User: A tryptophan sits on a helix in the site I'm studying on RelE, a bacterial addiction module toxin. The binder is a nanobody.

Target: MSRIVTFYKTIDGRCPIQYFLDSLPSKVTQKVTWILSLLEDLDVVPSSYFKKLVGTEEIWECRIQFGSNAYRIFCFFVDNSVIVLTHGFIKKSQKIPKYEIEKAEAYRRDFLERRKRHE

Starting nanobody: EVQLVESGGGLVQPGGSLRLSCAASGVNLRTATAGWFRQAPGKGREFVATHRRIGTNVRTNYADSVKGRFTISRDNAGNSVYLQMNSLRAEDTAVYYCLFRIFGSPDDDELYDYWGQGTQVTVSS

The two are predicted to dock like this:
Amino acid sequence: MSRIVTFYKTIDGRCPIQYFLDSLPSKVTQKVTWILSLLEDLDVVPSSYFKKLVGTEEIWECRIQFGSNAYRIFCFFVDNSVIVLTHGFIKKSQKIPKYEIEKAEAYRRDFLERRKRHE
Amino acid sequence: EVQLVESGGGLVQPGGSLRLSCAASGVNLRTATAGWFRQAPGKGREFVATHRRIGTNVRTNYADSVKGRFTISRDNAGNSVYLQMNSLRAEDTAVYYCLFRIFGSPDDDELYDYWGQGTQVTVSS
């Protein structure tokens, strides 16, 4: 079963994940693109690339290693077939900062509230 | 075996239009960054445009010299890339090459470039 990857946009049209991707070297962005295709193509994606974030409701992380840097992209599912990317960051410590999780959760709530208004 | 076939080049008058096509076969290039480069006689190969797709999101980039005149696009399968060239000028005369750049494995940090053979565009009155 294939999935569709899409980008969260704020109500004023900003796209946090696109701003993050634009800040990366082109080689890193190409690796991100490759990893995200696995989310579209594989029924079970290895946990080294994609896993549910412990202690959250419905936030998943896409995990990208390039050279010595660890990159994270947060996302969530809509109906088992759509993956919405919220934003990304460079992981600078062993723990993910709480504010990154809270940001992803806020973006998810905003997306779902606006989707309901259009239904 | 990867094959890239460019087409659509030719002779055109200044102000004219051409549409270049590049079709890839022999490999799945869905996740590749697609692009166009060009090389004028006696010069190095220069960037023209790129197209990258992530899910439903498309990102394009253009050289300053072609912005507003050229448009890169890609078919739904992602194995063909196009360059619509409008308002052509004499300085656009070059051999145009398509590029597909793909990441080969997530466990190594190596990129692979696949280049077409080139198609000649000549803008002359």
């Amino acid at each position: 079963m294939s999935r569709i990857v899409t980008f969260y946009k704020t109500i004023d049209g900003r796209c946090p994940i696109q701003y993050f991707l634009d800040s990366l070297p082109s080689k890193v962005t190409q690796k991100v693109t490759w990893i995200l295709s696995l989310l579209e193509d594989l029924d079970v994606v290895p946990s080294s690339y994609f896993k549910k974030l412990v202690g959250t409701e419905e936030i998943w992380e896409c995990r990208i290693q390039f050279g010595s840097n660890a990159y994270r992209i947060f996302c969530f599912f809509v109906d088992n077939s759509v993956i919405v990317l919220t934003h990304g960051f460079i992981k600078k410590s062993q723990k993910i900062p709480k504010y990154e999780i809270e940001k992803a959760e806020a973006y998810r709530r905003d997306f779902l509230e606006r989707r309901k208004r259009h239904e | 075996e990867v094959q890239l076939v460019e087409s659509g080049g030719g002779l055109v008058q200044p102000g004219g239009s051409l549409r270049l096509s590049c079709a890839a076969s022999g490999v799945n290039l869905r996740t590749a960054t697609a692009g166009w480069f060009r090389q004028a006689p006696g010069k190095g190969r220069e960037f023209v445009a790129t197209h990258r797709r992530i899910g439903t999101n498309v990102r394009t980039n253009y050289a300053d010299s072609v912005k507003g005149r050229f448009t890169i696009s890609r078919d739904n399968a992602g194995n063909s890339v196009y360059l619509q060239m409008n308002s052509l000028r004499a300085e656009d005369t070059a051999v145009y090459y398509c590029l597909f750049r793909i990441f080969g494995s997530p466990d190594d940090d190596e990129l692979y470039d696949y280049w077409g053979q080139g198609t000649q565009v000549t803008v002359s009155s």

How should I read its variants?

Reply: The structures are all models, so every effect on binding is a prediction rather than a measurement. Numbering runs sequentially along each chain, without an antibody scheme. Edited residues always belong to the binder, and the partners they touch to the target.

User: Take the starting design as the reference. What does T56Y+N57Y+L111W do?

Reply: In CDR2, Thr56 hydrogen-bonds to target Val5 and Thr6, and Asn57 rests on Phe7. In CDR3, Leu111 meets target Lys27 and Gln30. Computed binding goes down sharply, and no reliable pose emerges. The aromatic side chains may be too bulky together.

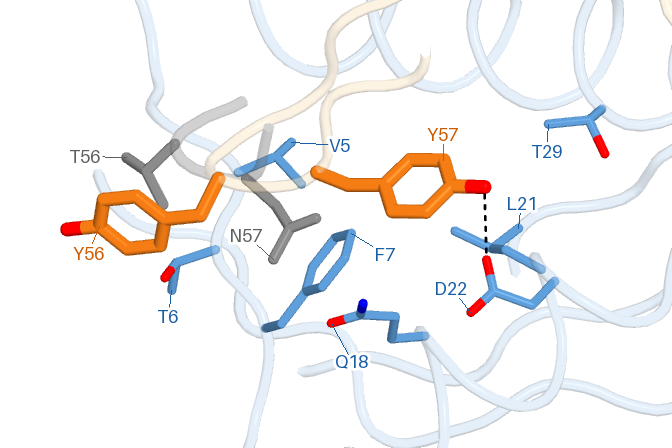
T56Y and N57Y are shown near target Val5, Thr6 and Phe7, with old side chains gray, new ones orange and target residues blue. These views use one predicted model apiece and draw its polar contacts as dashes; the text goes by what most predictions agree on, which may be fewer bonds.

User: What about T31G+R101I?

Reply: Thr31 in CDR1 makes a backbone hydrogen bond to target Gln30, which Arg101 in CDR3 only grazes. The pair is predicted to improve binding and becomes the reference. Ile101 packs against Gln30, and binder Asp108 gains a backbone bond to target Lys31, although binder Thr33 loses its bond to Gln30. Trimming both side chains may let the loops settle better against the helix.

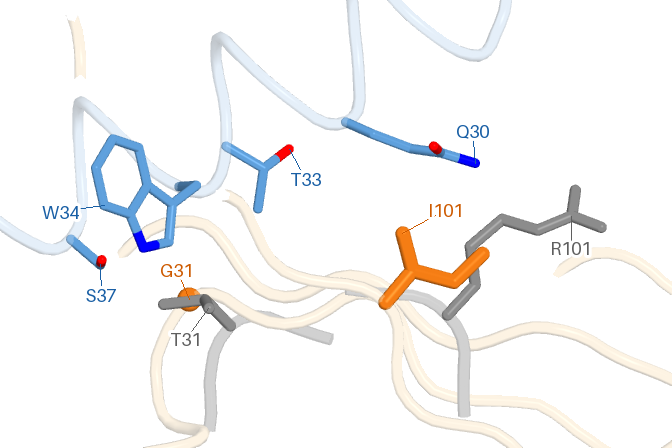
T31G and R101I appear with target Gln30, Thr33, Trp34 and Ser37.

User: And G31M+D109E?

Reply: Gly31 skims target Thr33, Trp34 and Ser37. Asp109 in CDR3 forms a salt bridge with target Lys31, touches Phe66 and bonds to the Gly67 backbone. This variant is predicted to weaken binding greatly. Met31 gains packing, but Glu109 loses the bridge, suggesting that reach matters as well as charge.

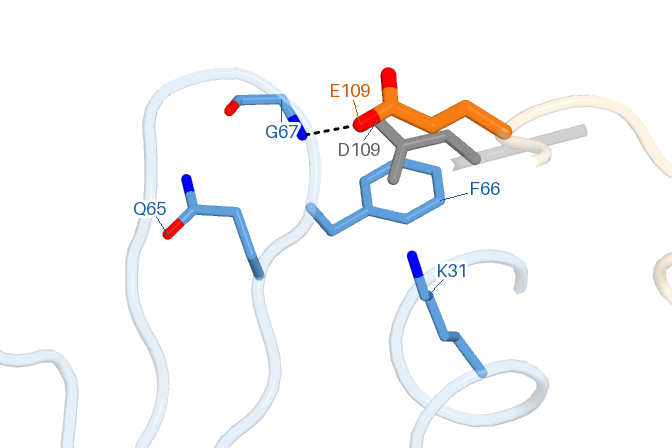
D109E is shown with target Lys31, Phe66 and Gly67.

User: How does T56S+S105I fare?

Reply: Besides its hydrogen bonds, Thr56 leans on target Ile4, while Ser105 in CDR3 brushes Lys31 and Trp34. Computed binding goes far down. Ser56 keeps the bonds but loses Ile4, and Ile105 finds no steady partner. The missing methyl group or the unpartnered hydrophobic side chain could be responsible.

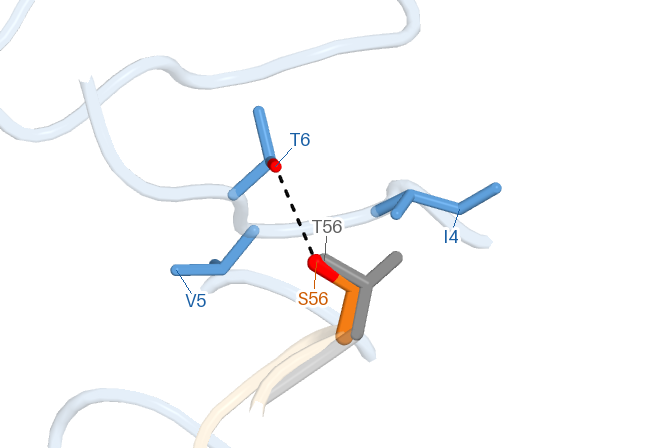
T56S appears beside target Ile4, Val5 and Thr6.

User: What happens with R30H+G31W?

Reply: Arg30 in CDR1 forms salt bridges with target Glu40 and Asp41, and Gly31 sits lightly on the same helix. The edits are predicted to impair binding severely. Trp31 packs along the helix, but His30 hardly reaches Glu40. A shorter, mostly neutral histidine probably cannot replace arginine at this acidic patch.

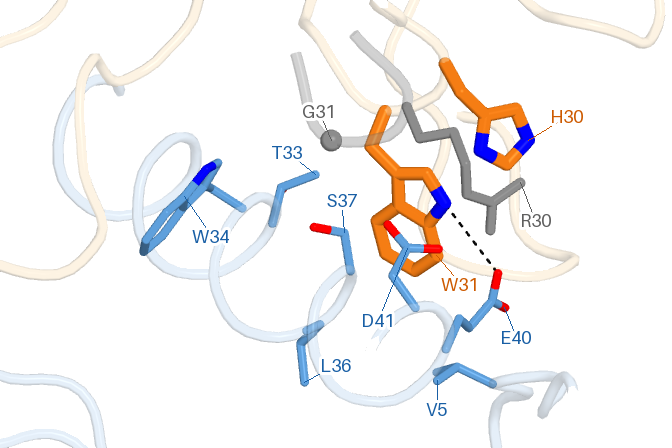
R30H and G31W are drawn with target Thr33, Ser37, Glu40 and Asp41.

User: And G55N+I102H+S105D?

Reply: All three have only glancing contacts: Gly55 in CDR2 with target Ile4, Val5 and Glu40, Ile102 in CDR3 with Trp34, and Ser105 with Lys31 and Trp34. Computed binding goes down steeply, leaving the pose uncertain. Such faint contacts do not explain the loss.

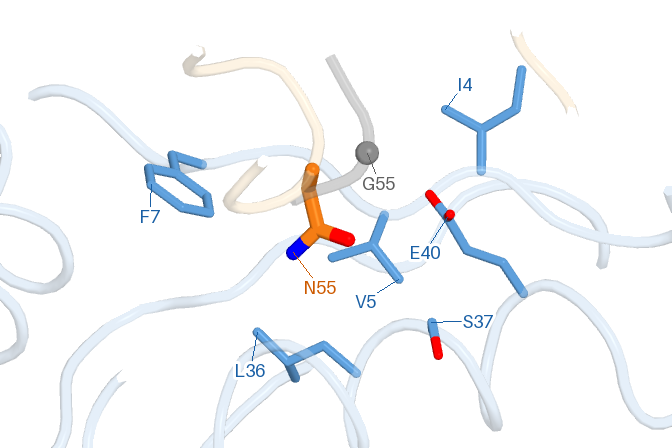
G55N is shown near target Ile4, Val5 and Glu40.

User: What does G31T+F103L do?

Reply: Gly31 grazes the helix, while Phe103 in CDR3 nestles among target Gln30, Lys31, Trp34 and Phe66, with a backbone bond to Trp34. The pair is predicted to weaken binding. Thr31 touches Trp34, but Leu103 retains only the packing against Lys31 and Trp34. Leucine probably covers this surface less fully than a ring.

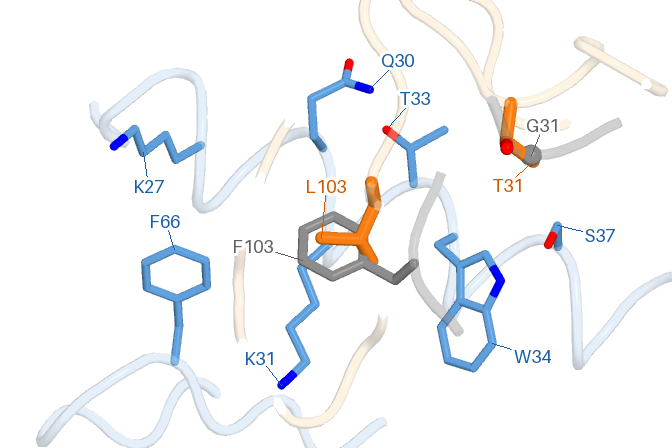
G31T and F103L appear with target Gln30, Lys31, Trp34 and Phe66.

User: How about R52L+I54F+F103Y?

Reply: In CDR2, Arg52 rests on target Thr29, and Ile54 on target Phe7, Thr33 and Leu36. Phe103 occupies its niche by Trp34. Computed binding goes up, making this the reference. Leu52 adds target Gln30, Phe54 adds Leu21 and Val32, and Tyr103 hydrogen-bonds to the Lys27 backbone. Binder Arg53 also gains a salt bridge with target Glu40. Fuller hydrophobic packing and the new hydroxyl plausibly help, though their shares cannot be separated.

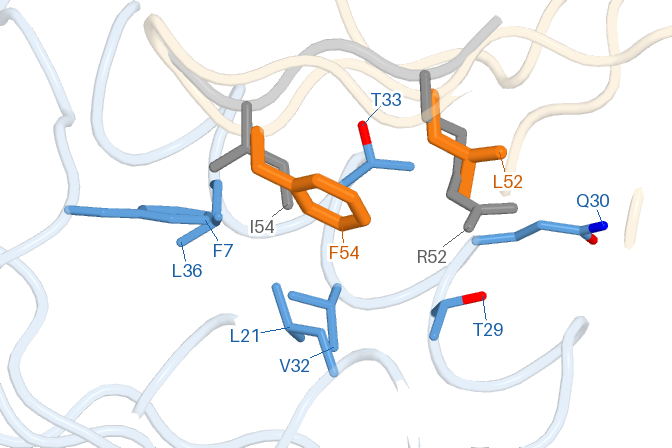
R52L and I54F are shown with target Phe7, Leu21, Thr29, Val32 and Leu36.

User: And N57A+S105T+D109E?

Reply: Asn57 touches target Phe7 and bonds to its backbone, Ser105 brushes Lys31 and Trp34, and Asp109 pairs with Lys31. This combination is predicted to impair binding. Ala57 loses the hydrogen bond, Thr105 has no stable contact, and Glu109 again misses the salt bridge. Those lost polar links are the likely cost.

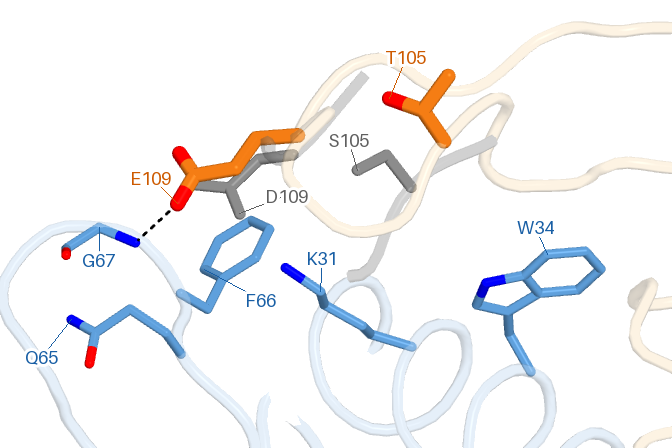
S105T and D109E appear with target Lys31, Trp34, Phe66 and Gly67.

User: What comes of Y103L+G104A?

Reply: Tyr103 engages target Lys27, Gln30, Lys31, Trp34 and Phe66, while Gly104 just reaches Trp34. Computed binding goes down heavily. Leu103 holds only Lys31 and Trp34, and Ala104 makes no lasting contact, again suggesting that the ring matters.

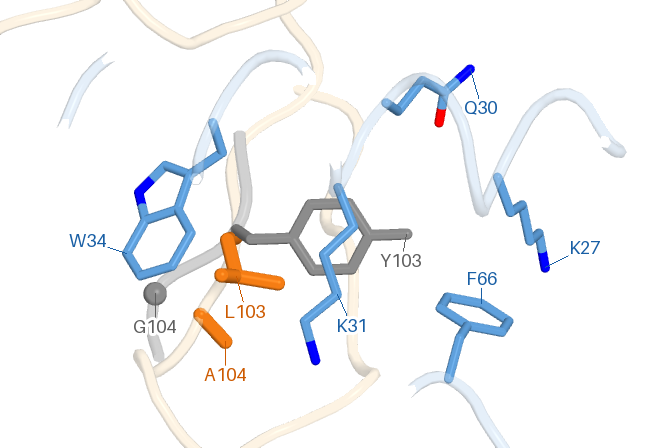
Y103L and G104A are drawn with target Lys27, Lys31, Trp34 and Phe66.

User: What about R53K+N57M+D109K?

Reply: Arg53 pairs with target Glu40 and makes a backbone bond to target Thr33. Asn57 meets Phe7, and Asp109 pairs with Lys31. The variant is predicted to weaken binding drastically, and it cannot be placed with confidence. Repulsion between binder Lys109 and target Lys31 is one possible cause.

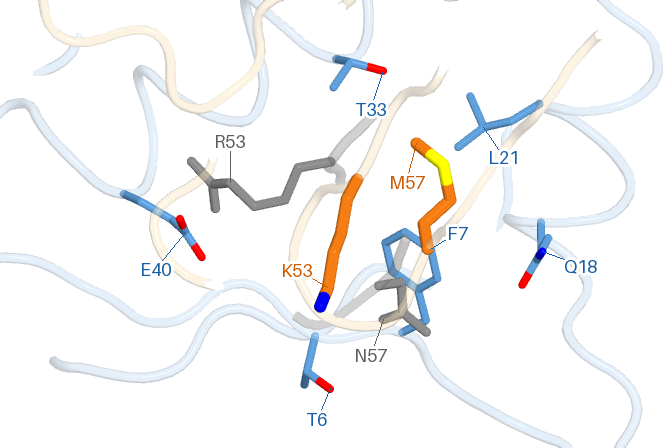
R53K and N57M appear with target Phe7, Thr33 and Glu40.

User: And R59K+I102S?

Reply: Arg59 in CDR2 bridges to target Asp22 and bonds to the Leu21 backbone, while Ile102 now lies against Trp34. Computed binding goes down. Ser102 trades packing for a hydrogen bond to Trp34, and Lys59 merely grazes target Ser26. Lysine may be unable to serve both partners as arginine's branched tip does.

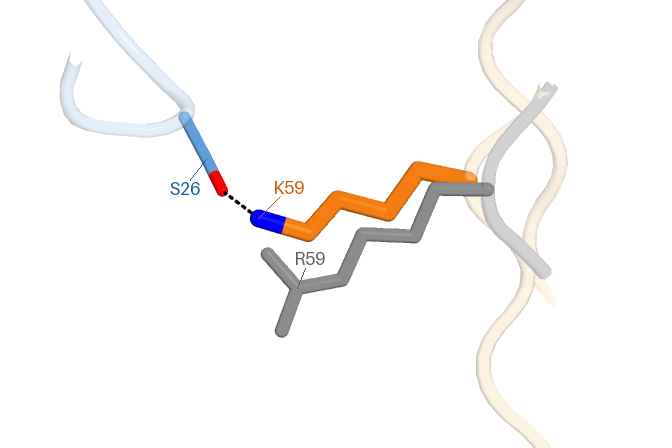
R59K is shown near target Ser26, with the old binder overlaid on the new pose.

User: How does R53N+Y103D fare?

Reply: Arg53 holds target Thr33 and Glu40, and Tyr103 fills the niche by Trp34 and Phe66. Together the edits are predicted to impair binding greatly, with no dependable pose. Removing a salt bridge while putting a carboxylate where a ring packed is probably costly.

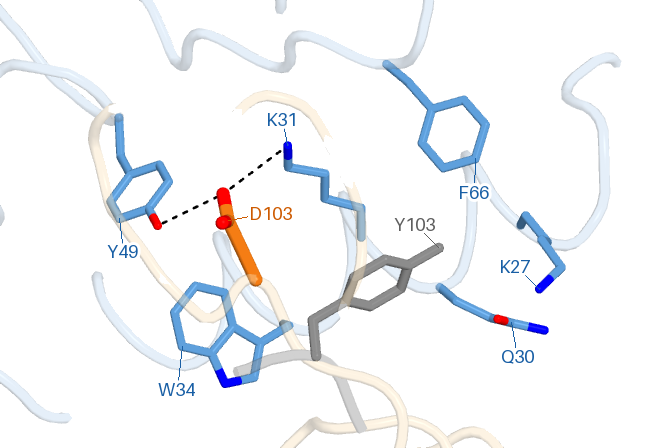
Y103D appears among target Lys27, Gln30, Lys31, Trp34 and Phe66.

User: What does R30G+R59L+S105T do?

Reply: Arg30 pairs with target Glu40 and Asp41, Arg59 pairs with Asp22, and Ser105 skims Lys31 and Trp34. Computed binding goes down sharply, and the pose is unresolved. Neither arginine's replacement can form a salt bridge, which likely leaves both acidic patches poorly matched.

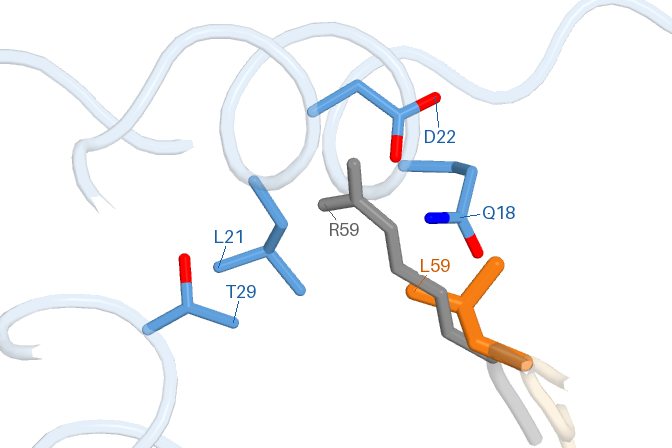
R59L is drawn with target Gln18, Leu21, Asp22 and Thr29.

User: And R53N+G104I?

Reply: Arg53 links to target Thr33 and Glu40, and Gly104 lightly touches Trp34. This pair is predicted to weaken binding severely. Asn53 loses both bonds, Ile104 adds no packing, and binder Phe54 slips off target Phe7 and Val32. Arg53 may help hold CDR2 in position, though Ile104 could also drive the shift.

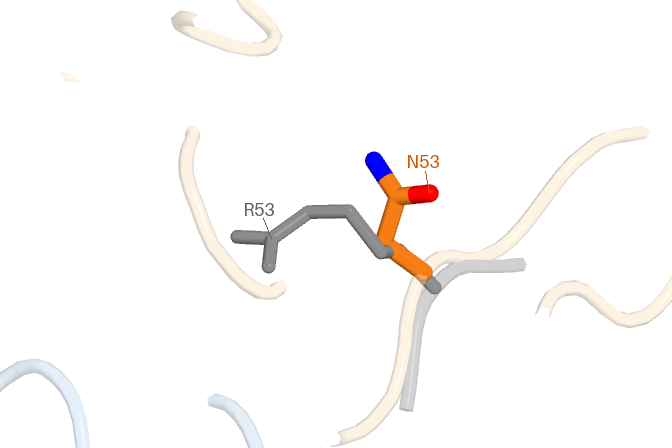
R53N is shown with the old binder overlaid on the new pose and no target residues drawn.

User: What happens with G31S+Y103H?

Reply: Gly31 skims the helix at target Trp34, and Tyr103 spans from Lys27 to Phe66. Computed binding goes a long way down. Ser31 touches Trp34, but His103 keeps only Lys31 and Trp34, and binder Leu52 and Ile102 lose their packing. A smaller, more polar ring seems a poor substitute.

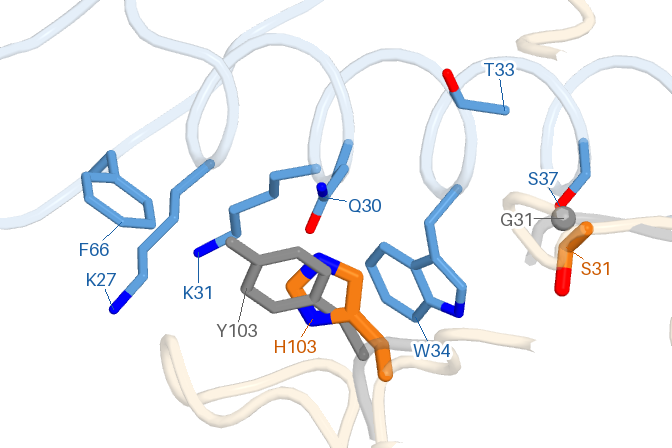
G31S and Y103H appear with target Lys27, Lys31, Trp34 and Phe66.

User: How about I101S+P106I?

Reply: Ile101 by now only grazes target Gln30. Pro106 in CDR3 rests on target Trp34 and Tyr49, with a backbone bond to Lys31. The edits are predicted to strengthen binding, and this becomes the reference. Ser101 still grazes Gln30, while Ile106 keeps Lys31 and Tyr49 but gives up Trp34. The contacts do not account for the gain.

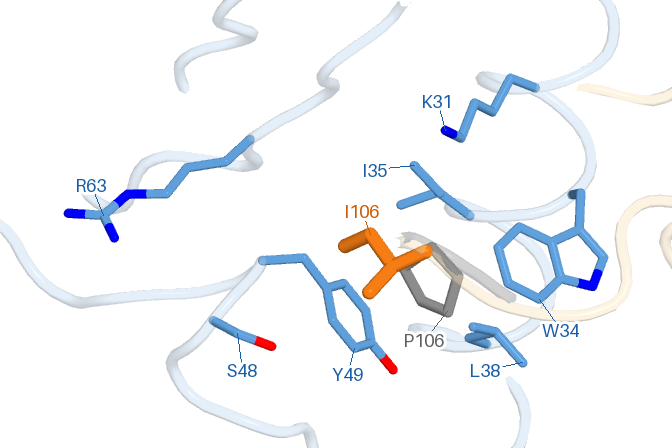
P106I is shown with target Lys31, Trp34 and Tyr49.

User: And G31M+T56Y?

Reply: Gly31 lightly touches the helix, and Thr56 pairs backbone to backbone with target Val5 and bonds to Thr6. Computed binding goes down steeply. Met31 packs against the helix, while Tyr56 moves to target Phe7, Lys9, Cys15 and Gln18, and binder Arg53 loses its bonds. The added bulk seems to displace CDR2 from its strand pairing.

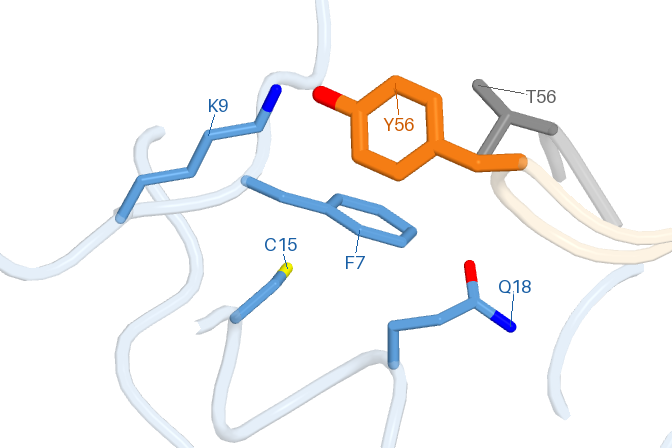
T56Y appears with target Phe7, Lys9, Cys15 and Gln18, with the old binder overlaid on the new pose.

User: Which design comes out best overall?

Reply: The one carrying T31G+R52L+I54F+R101S+F103Y+P106I. It is predicted to improve binding greatly over the start, and its interface is modelled with confidence.

Final nanobody: EVQLVESGGGLVQPGGSLRLSCAASGVNLRGATAGWFRQAPGKGREFVATHLRFGTNVRTNYADSVKGRFTISRDNAGNSVYLQMNSLRAEDTAVYYCLFSIYGSIDDDELYDYWGQGTQVTVSS

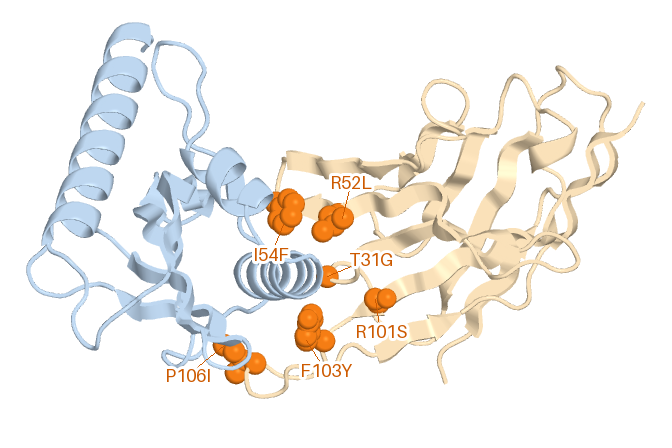
The whole final complex shows the target in pale blue and the binder in pale orange, with side chains that differ from the start as orange spheres.

User: So what does this target want from a binder?

Reply: Since the edits come in groups, preferences at single positions are inferences. The predictions favor two aromatic anchors on the binder: Phe54 in the hydrophobic patch of target Phe7, Leu21, Val32 and Leu36, and Tyr103 beside target Trp34 and Phe66. Binder Leu52, Ile102 and Ile106 supply nonpolar packing around them.

They also favor matched charges with the proper reach: binder Arg30 and Arg53 at the patch of target Glu40 and Asp41, binder Arg59 at target Asp22, and binder Asp109 at target Lys31. Glycine suits binder position 31 against the helix, and threonine suits position 56 along the strand.

They disfavor bulk at 31 or 56, smaller side chains at 103, replacing those arginines, and lengthening Asp109 or reversing its charge.